Designing a minibinder against a bacterial thermonuclease-family protein

The surface covered by this binder is a patch of strands, flanked by a helix and nearby loops. Its middle offers greasy side chains, including isoleucine, valine, leucine and phenylalanine. Around them lie many lysines, an arginine and a histidine, so the patch is both hydrophobic and rich in positive charge. The target is a thermonuclease family protein from bacteria, and the sequence shown may be only one domain of it. Enzymes of this family cut nucleic acids.

Target sequence: MRFLPLALICFLPQPKPETISGIVVGISDGDTLTILDADKKQHKIRLHGIDSPEKGQPFGDRAKHALSEKVFKKRILAVKTDLDRYGRTVAEVYVDDRLINQEMVSEGWAWHYVKYSDSEALADAEEKARSKNLGLWGGQKPIPPWK

The binder is a minibinder of 78 residues, and the work began from this design.

Starting binder sequence: QPNEPESDEEWEEMIDEVLEDEKEETGFSDETVAAVKKLILDDDFPFDADKDEDAYYLEVSKPSEGVEITFEKSKSDR

Predicted structure:
């Protein structure tokens, strides 16, 4: 049986988070998009830790438009956090160095989904959007989608 | 890797790949697929493919213009 010495273990690369990169070819709503990767494989991706209004709910079309303006026809990097029970990739989505999940919350197009995320950054982004009356927060208080 | 398709031809090829996959899964007609393709390529309409227990849907929408166009095909026609 071979064991790495403890000091040598400290120099080994740590496992990297699983990532997927591709061009956004579809937008389902304010928290779900589809990319086509370099191998021509489609990936439906749900933005981790946020939830936006669905089609037919107040602000649903506006949130979808906001996501589309940020990502449609652009290359994104998805840092995978999980698979949901429907087999969708759940990820943090970046355009260059911009975290799109956080932008959707900070601009008032999505809630921080506290049931599945304890991110301080998303909580702060939501509080800022709320204090500025942005998007979802600019009128009557909508019911979060998970209720 | 480039941040966008490098040419209109590359973008069209990507959309063709996506729509061919949807056509194979759903059985939508060539006419419907061509209509959806034109909306995506000519006007940059965001696209979605959806389904429920009764039907398949191809949806293109531009919410900033108040436009939504949905093509539906019954699963029983398959």
């Amino acid at each position: 049986m071979r064991f790495l010495p403890l000091a040598l273990i400290c120099f080994l690369p740590q496992p990297k988070p699983e990532t997927i990169s591709g061009i956004v070819v579809g937008i389902s709503d304010g928290d779900t998009l589809t990319i086509l990767d370099a191998d021509k494989k489609q990936h439906k991706i749900r933005l981790h830790g946020i939830d936006s209004p669905e089609k037919g709910q107040p602000f649903g079309d506006r949130a979808k438009h906001a996501l589309s303006e940020k990502v449609f026809k652009k290359r994104i990097l998805a840092v995978k956090t999980d698979l949901d029970r429907y087999g969708r990739t759940v990820a943090e989505v970046y355009v260059d160095d911009r975290l799109i999940n956080q932008e959707m919350v900070s601009e008032g197009w999505a809630w921080h989904y506290v049931k599945y995320s304890d991110s301080e950054a998303l909580a702060d982004a939501e509080e800022k959007a709320r204090s500025k009356n942005l998007g979802l927060w600019g009128g009557q208080k909508p019911i979060p989608p998970w209720k | 890797q480039p941040n966008e398709p490098e040419s209109d031809e590359e973008w069209e090829e990507m959309i063709d790949e996506v729509l061919e996959d949807e056509k194979e899964e759903t059985g939508f007609s060539d006419e419907t697929v061509a209509a959806v393709k034109k909306l995506i390529l000519d006007d940059d309409f965001p696209f979605d493919a959806d389904k429920d227990e009764d039907a398949y849907y191809l949806e293109v929408s531009k919410p900033s213009e108040g436009v939504e166009i949905t093509f539906e095909k019954s699963k029983s026609d398959r």

In the starting model, the binder's N-terminal loop ran beside target K73, K74 and R75. Its first helix lay over target I23, V25, L36 and F72. Its first strand paired with target I27, and a later strand and loop reached target K55, K64 and H65. Structures and outcomes alike were computed, not measured. Each round was compared with the parent sequence, the best design up to that point, and a change was carried forward only if it ranked better.

Round 1. The change was F45M, in the loop just before the binder's first strand. It was predicted to improve binding plainly, and it joined the parent sequence. The contacts explain little: both the old phenylalanine and the new methionine only grazed target F72. Nearby, binder P46 now packed against F72 and binder P63 against target K64, while binder E17 lost its contact with target L36. A more flexible side chain may have let the neighbors settle better.

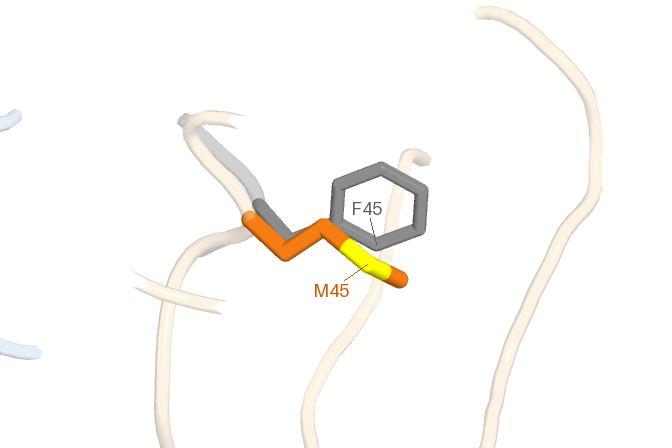
Close-up of F45M, with the old side chain in gray and the new one in orange; target residues are blue in these views, but none is close enough to be drawn here. Here and below, any dashes link polar atoms that lie close in one sampled model; the text goes by what most predictions agree on, which may be fewer bonds.

Round 2. Two changes on the second strand came together, E59G + S61D. The pair was predicted to be strongly harmful, and the parent stayed as it was. E59 had formed salt bridges with target K55 and K64, and glycine kept no steady contact. D61 on the binder did gain a salt bridge with K64, where S61 had made a hydrogen bond. The likely cost was the lost acid near K55, but the two changes were not separated.

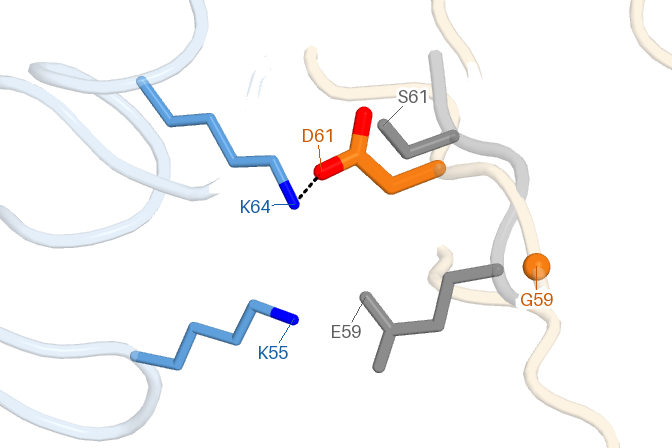
Close-up of E59G + S61D, with target K55 and K64.

Round 3. P63D altered the loop after the second strand. It was far inferior to the parent by the score, and was not kept. P63 had packed against target K64 and H65, whereas the aspartate variant gave no reliable predicted placement on the target. An acid beside a lysine might sound attractive, but it lacks proline's rigid, nonpolar ring, which probably mattered more here.

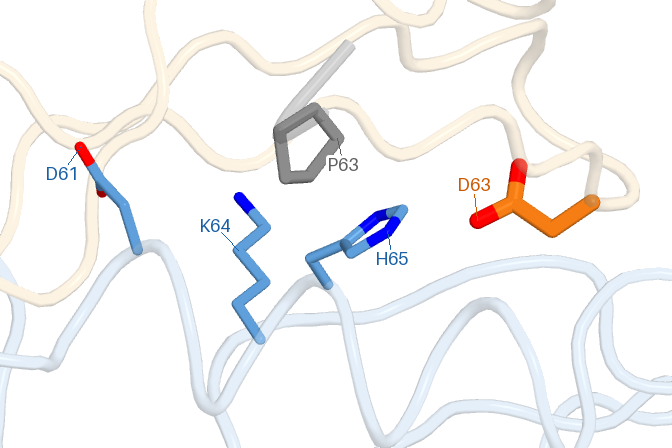
Close-up of P63D, laid onto the earlier design's pose, with target D61, K64 and H65.

Round 4. E4D shortened an acidic side chain in the N-terminal loop. It was predicted to diminish binding plainly, so E4 remained. Glutamate had lightly touched target I23, K73 and K74; aspartate kept only the two lysines. Binder Q1 and P2 also lost contacts with target R75. The charge was unchanged, so the shorter reach is the likelier cause.

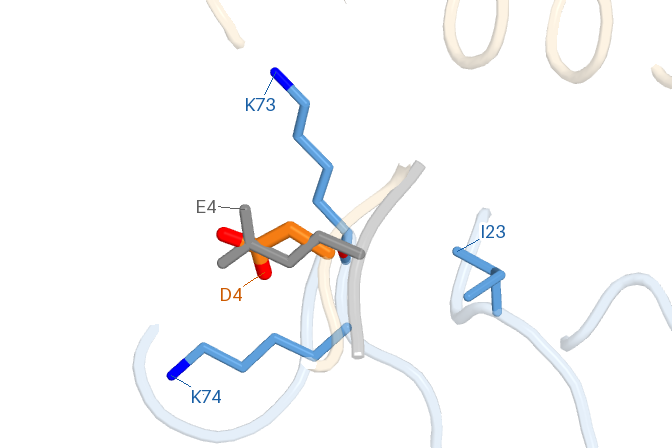
Close-up of E4D, with target I23, K73 and K74.

Round 5. P5L replaced the neighboring proline with leucine. Binding was predicted to be impaired, again plainly, and the change was dropped. P5 had packed against target I23 and K73; L5 held I23 but not K73. Binder D44 gained a salt bridge with K73, yet Q1 and P2 lost contacts with target R75. Leucine is greasy too, so the loss may reflect proline's stiffness in this loop.

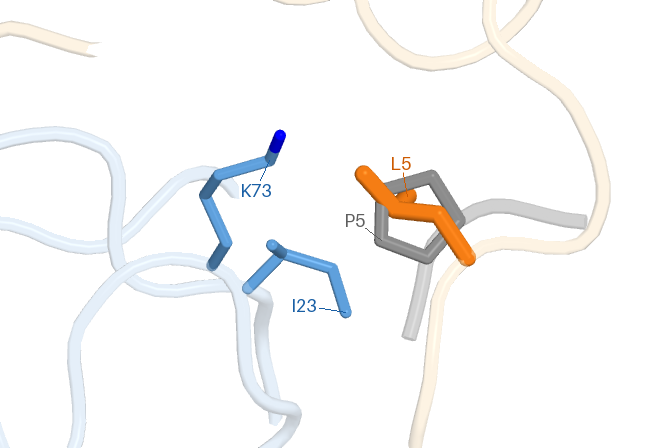
Close-up of P5L, with target I23 and K73.

Round 6. P63V returned to the loop position of Round 3, this time with a nonpolar side chain. It was predicted to be severely harmful, and P63 stayed. The proline's packing against target K64 and H65 could not be compared with the valine's, because the variant had no dependable modelled pose. Since valine is hydrophobic, lost greasiness alone is a poor explanation; proline's rigidity is a better guess.

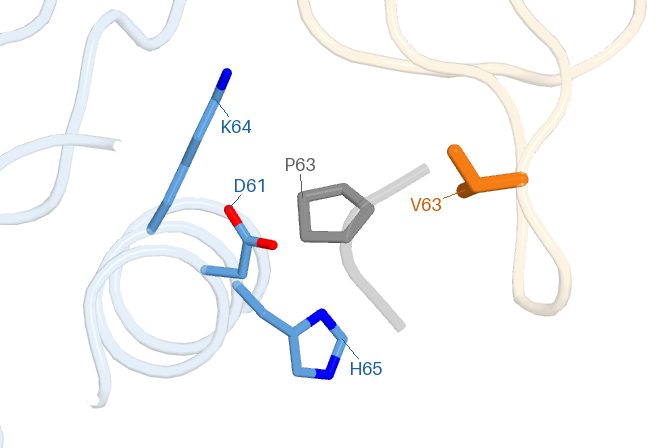
Close-up of P63V, laid onto the earlier design's pose, with target D61, K64 and H65.

Round 7. M14N put a polar side chain on the face of the first helix that meets the target. The score placed it far below the parent, which was left unchanged. M14 had packed against target I23 and L36, both hydrophobic. With asparagine, the prediction no longer settled on a trustworthy pose, probably because a polar amide suits that greasy pocket badly.

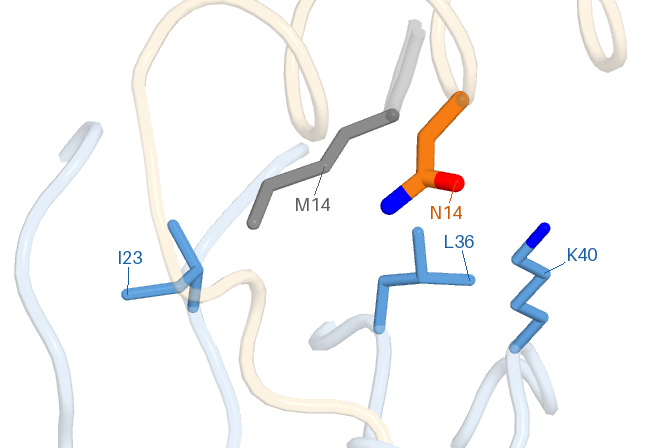
Close-up of M14N, laid onto the earlier design's pose, with target I23, L36 and K40.

Round 8. D21H, on the first helix, was joined by P46L, at the start of the first strand. Together they were predicted to boost binding plainly, and both entered the parent sequence. H21 only brushed target Q42, to which D21 had hydrogen-bonded. L46 kept the proline's packing on target I27 and F72 and added S68. Elsewhere, binder E68 reached target K55 and P63 reached target D61, while I15 lost V25. Leucine's larger contact may have helped, but neither change was tested alone.

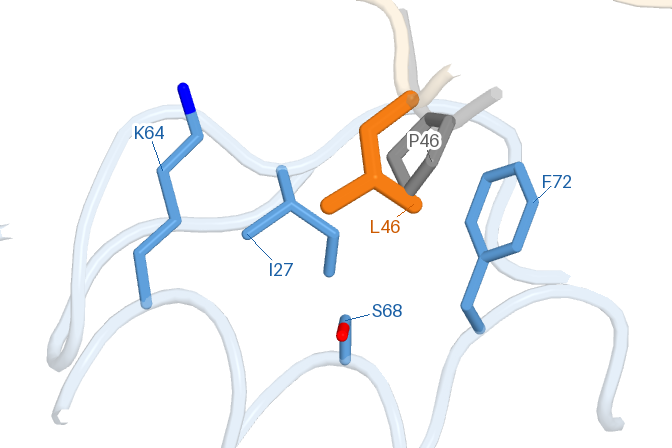
Close-up of P46L, from the pair D21H + P46L, with target I27, K64, S68 and F72.

Round 9. P63V was tried again, now in the new parent. It was once more predicted to be harmful by a wide margin, and was rejected. The proline now packed against target D61, K64 and H65, and the valine variant again lacked a confident placement. The repeat suggests that the need for proline did not depend on the changes made in between.

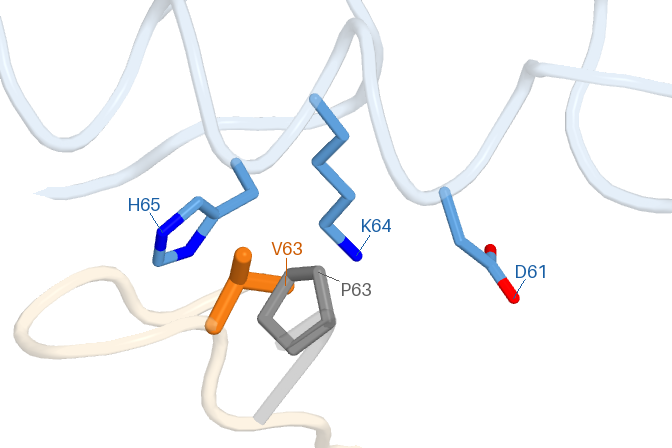
Close-up of P63V in the newer parent, with target D61, K64 and H65.

Round 10. E68Q removed a negative charge from the third strand. It was predicted to be harmless, with no clear change in rank, and the parent was retained. E68 had packed against target K55 and formed a salt bridge with it; Q68 only skimmed K55 and K64. This salt bridge seems to have added little, perhaps because binder E59 also served K55.

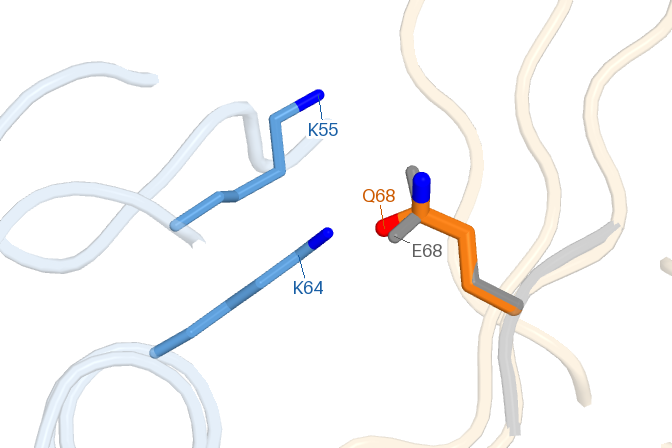
Close-up of E68Q, with target K55 and K64.

Round 11. M14F tested an aromatic at the helix position of Round 7. It scored level with the parent and was not carried forward. Phenylalanine packed against the same target residues as methionine, I23 and L36, although binder Q1 lost a hydrogen bond to target R75. Both side chains are large and hydrophobic, which is probably what this site needs.

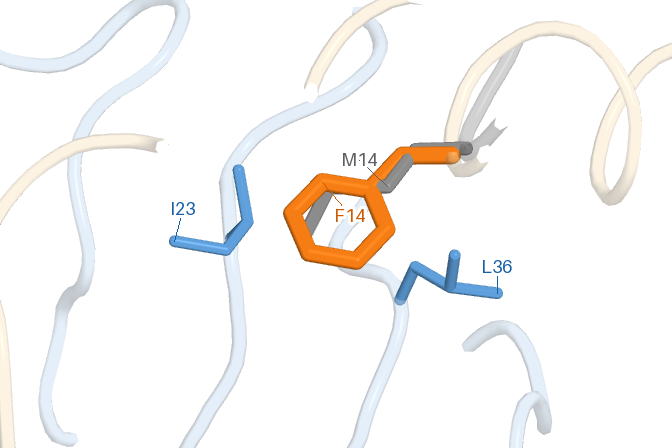
Close-up of M14F, with target I23 and L36.

Round 12. S64D placed an acid in the loop beside P63. Predicted binding was essentially unchanged, and S64 was kept. Serine and aspartate both packed against target H65. The added charge brought no new contact, which fits the flat result.

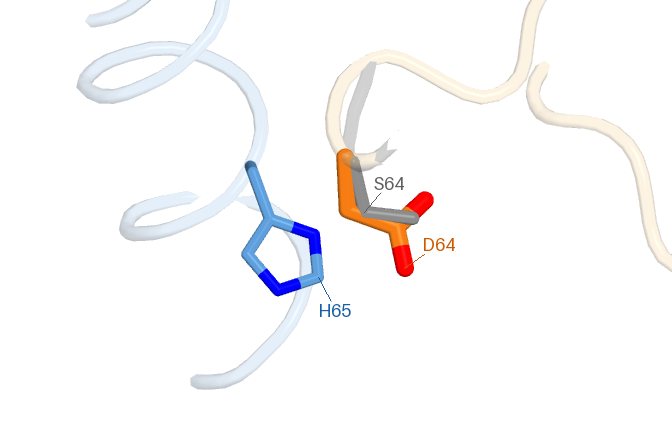
Close-up of S64D, with target H65.

Round 13. N3I gave the N-terminal loop a greasy side chain. It was neither superior nor inferior by the score, so N3 stayed. The backbone pairing with target R75 survived, and I3 also packed against target K74. The backbone was probably doing the main work here, leaving the side chain fairly free.

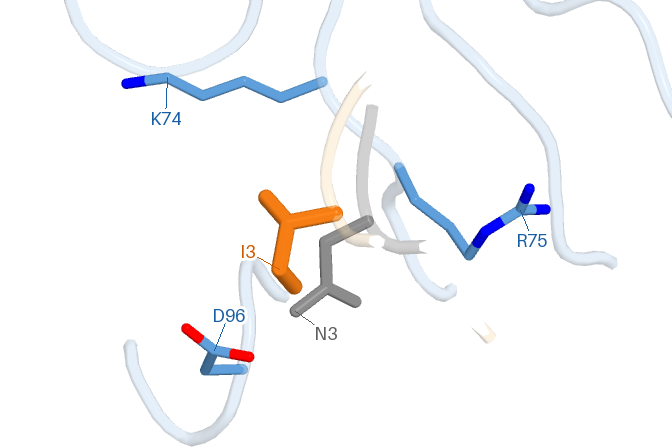
Close-up of N3I, with target K74, R75 and D96.

Round 14. N3L + S64A changed both loops at once. The pair was predicted to impair binding severely, and neither change was kept. Yet L3 kept the backbone pairing with target R75 and packed against it, and A64 still packed against target H65. Losses appeared elsewhere: Q1 from R75, V18 from L36 and E68 from K55. These contacts do not show which change was to blame.

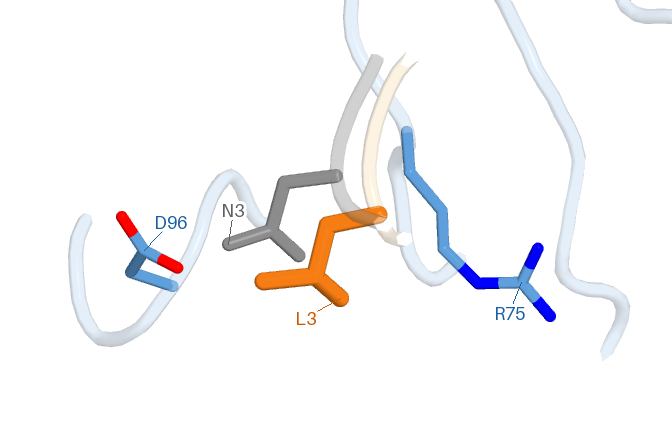
Close-up of N3L, from the pair N3L + S64A, with target R75 and D96.

Round 15. W11Q removed the tryptophan from the first helix. It was predicted to be very harmful, and W11 was retained. Tryptophan had packed against target V25, F72 and K73; glutamine held only K73. The whole pose shifted, and Q1 and P2 lost their contacts with target R75. A smaller, polar side chain probably could not fill the space of a broad aromatic.

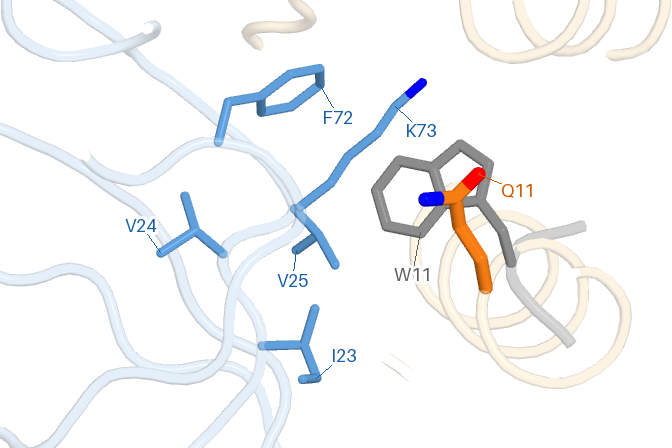
Close-up of W11Q, with target I23, V24, V25, F72 and K73.

Round 16. F47L altered the middle of the first strand. The prediction was no clear gain or loss, and F47 was left in place. Both residues paired with target I27 through their backbones, though binder D48 lost its packing on I27. That shared backbone pairing may explain why the side chain mattered little.

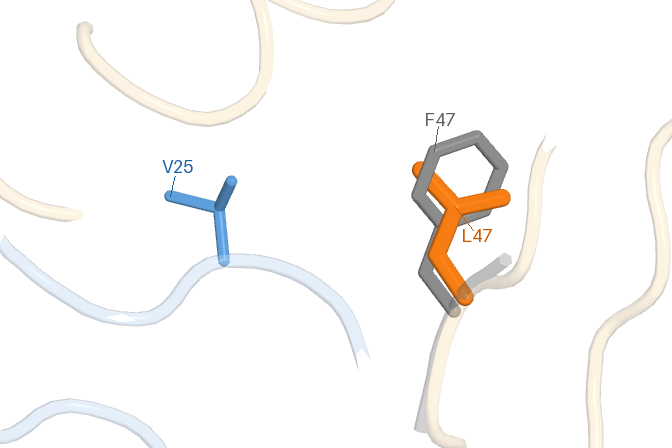
Close-up of F47L, with target V25.

Round 17. E17Y replaced an acid on the first helix with an aromatic. It was predicted to be harmless, with a rank close to the parent's, and was not adopted. E17 had packed against target L36 and K40, and Y17 kept only K40. The N-terminal loop also moved: P2 gained target S21, G22 and I23, while Q1 and N3 lost contacts with R75. Those gains and losses may have balanced.

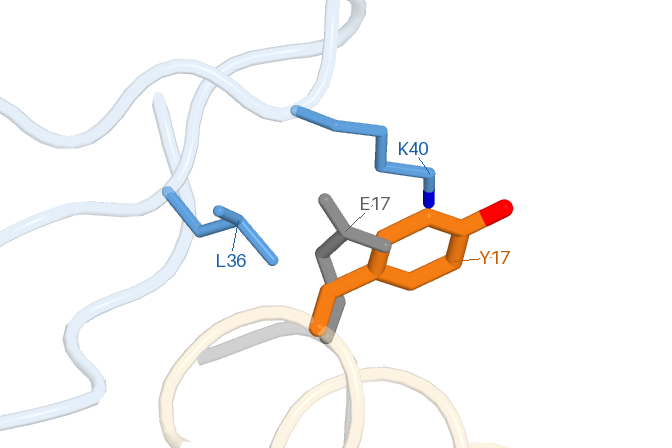
Close-up of E17Y, with target L36 and K40.

Round 18. N3L was tested on its own. Its predicted binding matched the parent's closely, and N3 remained. L3 kept the backbone pairing with target R75 and packed against target K74, much as I3 had. N3L alone therefore does not account for the drop in Round 14, which points to S64A or to the combination.

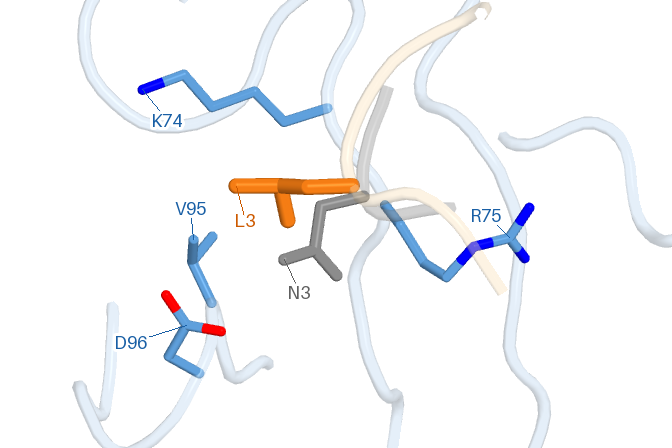
Close-up of N3L alone, with target K74, R75, V95 and D96.

Round 19. E17I + E59Q removed two negative charges together. The pair was about equal to the parent by the score, and the parent stood. I17 packed against target L36 and K40 just as E17 had. Q59 exchanged the salt bridge with target K55 for a hydrogen bond, while binder D48 gained a salt bridge with K55. Polar contact with that lysine thus persisted, which may be why the pair was tolerated.

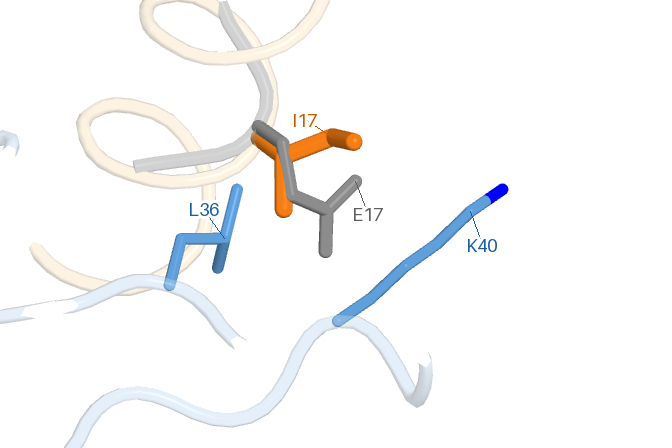
Close-up of E17I, from the pair E17I + E59Q, with target L36 and K40.

The overall best was the parent set in Round 8, which carries F45M, D21H and P46L. It ranked far better than the starting design, and its interface was predicted with confidence.

Final binder sequence: QPNEPESDEEWEEMIDEVLEHEKEETGFSDETVAAVKKLILDDDMLFDADKDEDAYYLEVSKPSEGVEITFEKSKSDR

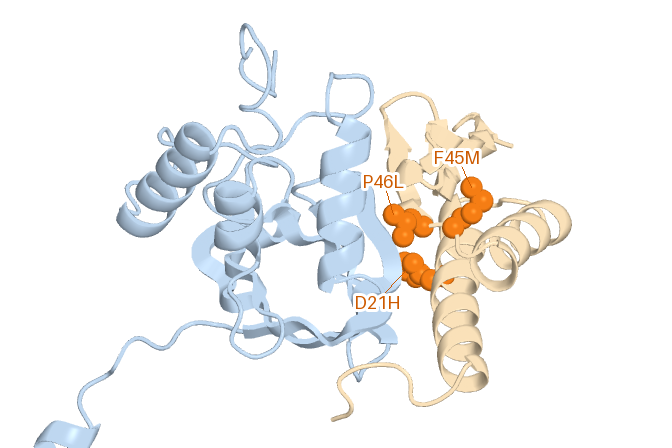
The whole final complex, with the target pale blue, the binder pale orange, and the side chains that differ from the start shown as orange spheres.

What this target wants from a binder, as far as the predictions go, is a greasy helix face framed by well-shaped loops. At position 11 they favor tryptophan over glutamine, against target V25, F72 and K73. At position 14 they favor a large hydrophobic side chain, methionine or phenylalanine, against I23 and L36, and asparagine is best avoided. Proline is the safest choice at position 63, where both aspartate and valine failed badly, and also at position 5, where leucine cost less but still plainly hurt. At position 4, glutamate is preferred to the shorter aspartate.

Other positions are more forgiving. Positions 3 and 47 meet the target mainly through the backbone, and the greasy replacements tried there alone were neutral. Position 17 accepted tyrosine, and also isoleucine when paired with E59Q. Near target K55, a polar partner at position 59 looks useful: glutamine was tolerated there, whereas glycine appeared only in a pair that failed. The charge at position 68 seems dispensable. Position 64 tolerated aspartate, but alanine remains under suspicion because it was tried only alongside N3L. Methionine at position 45 is favored, though its contacts do not show why. Leucine at 46 and histidine at 21 are favored only as a pair, so their separate value remains open.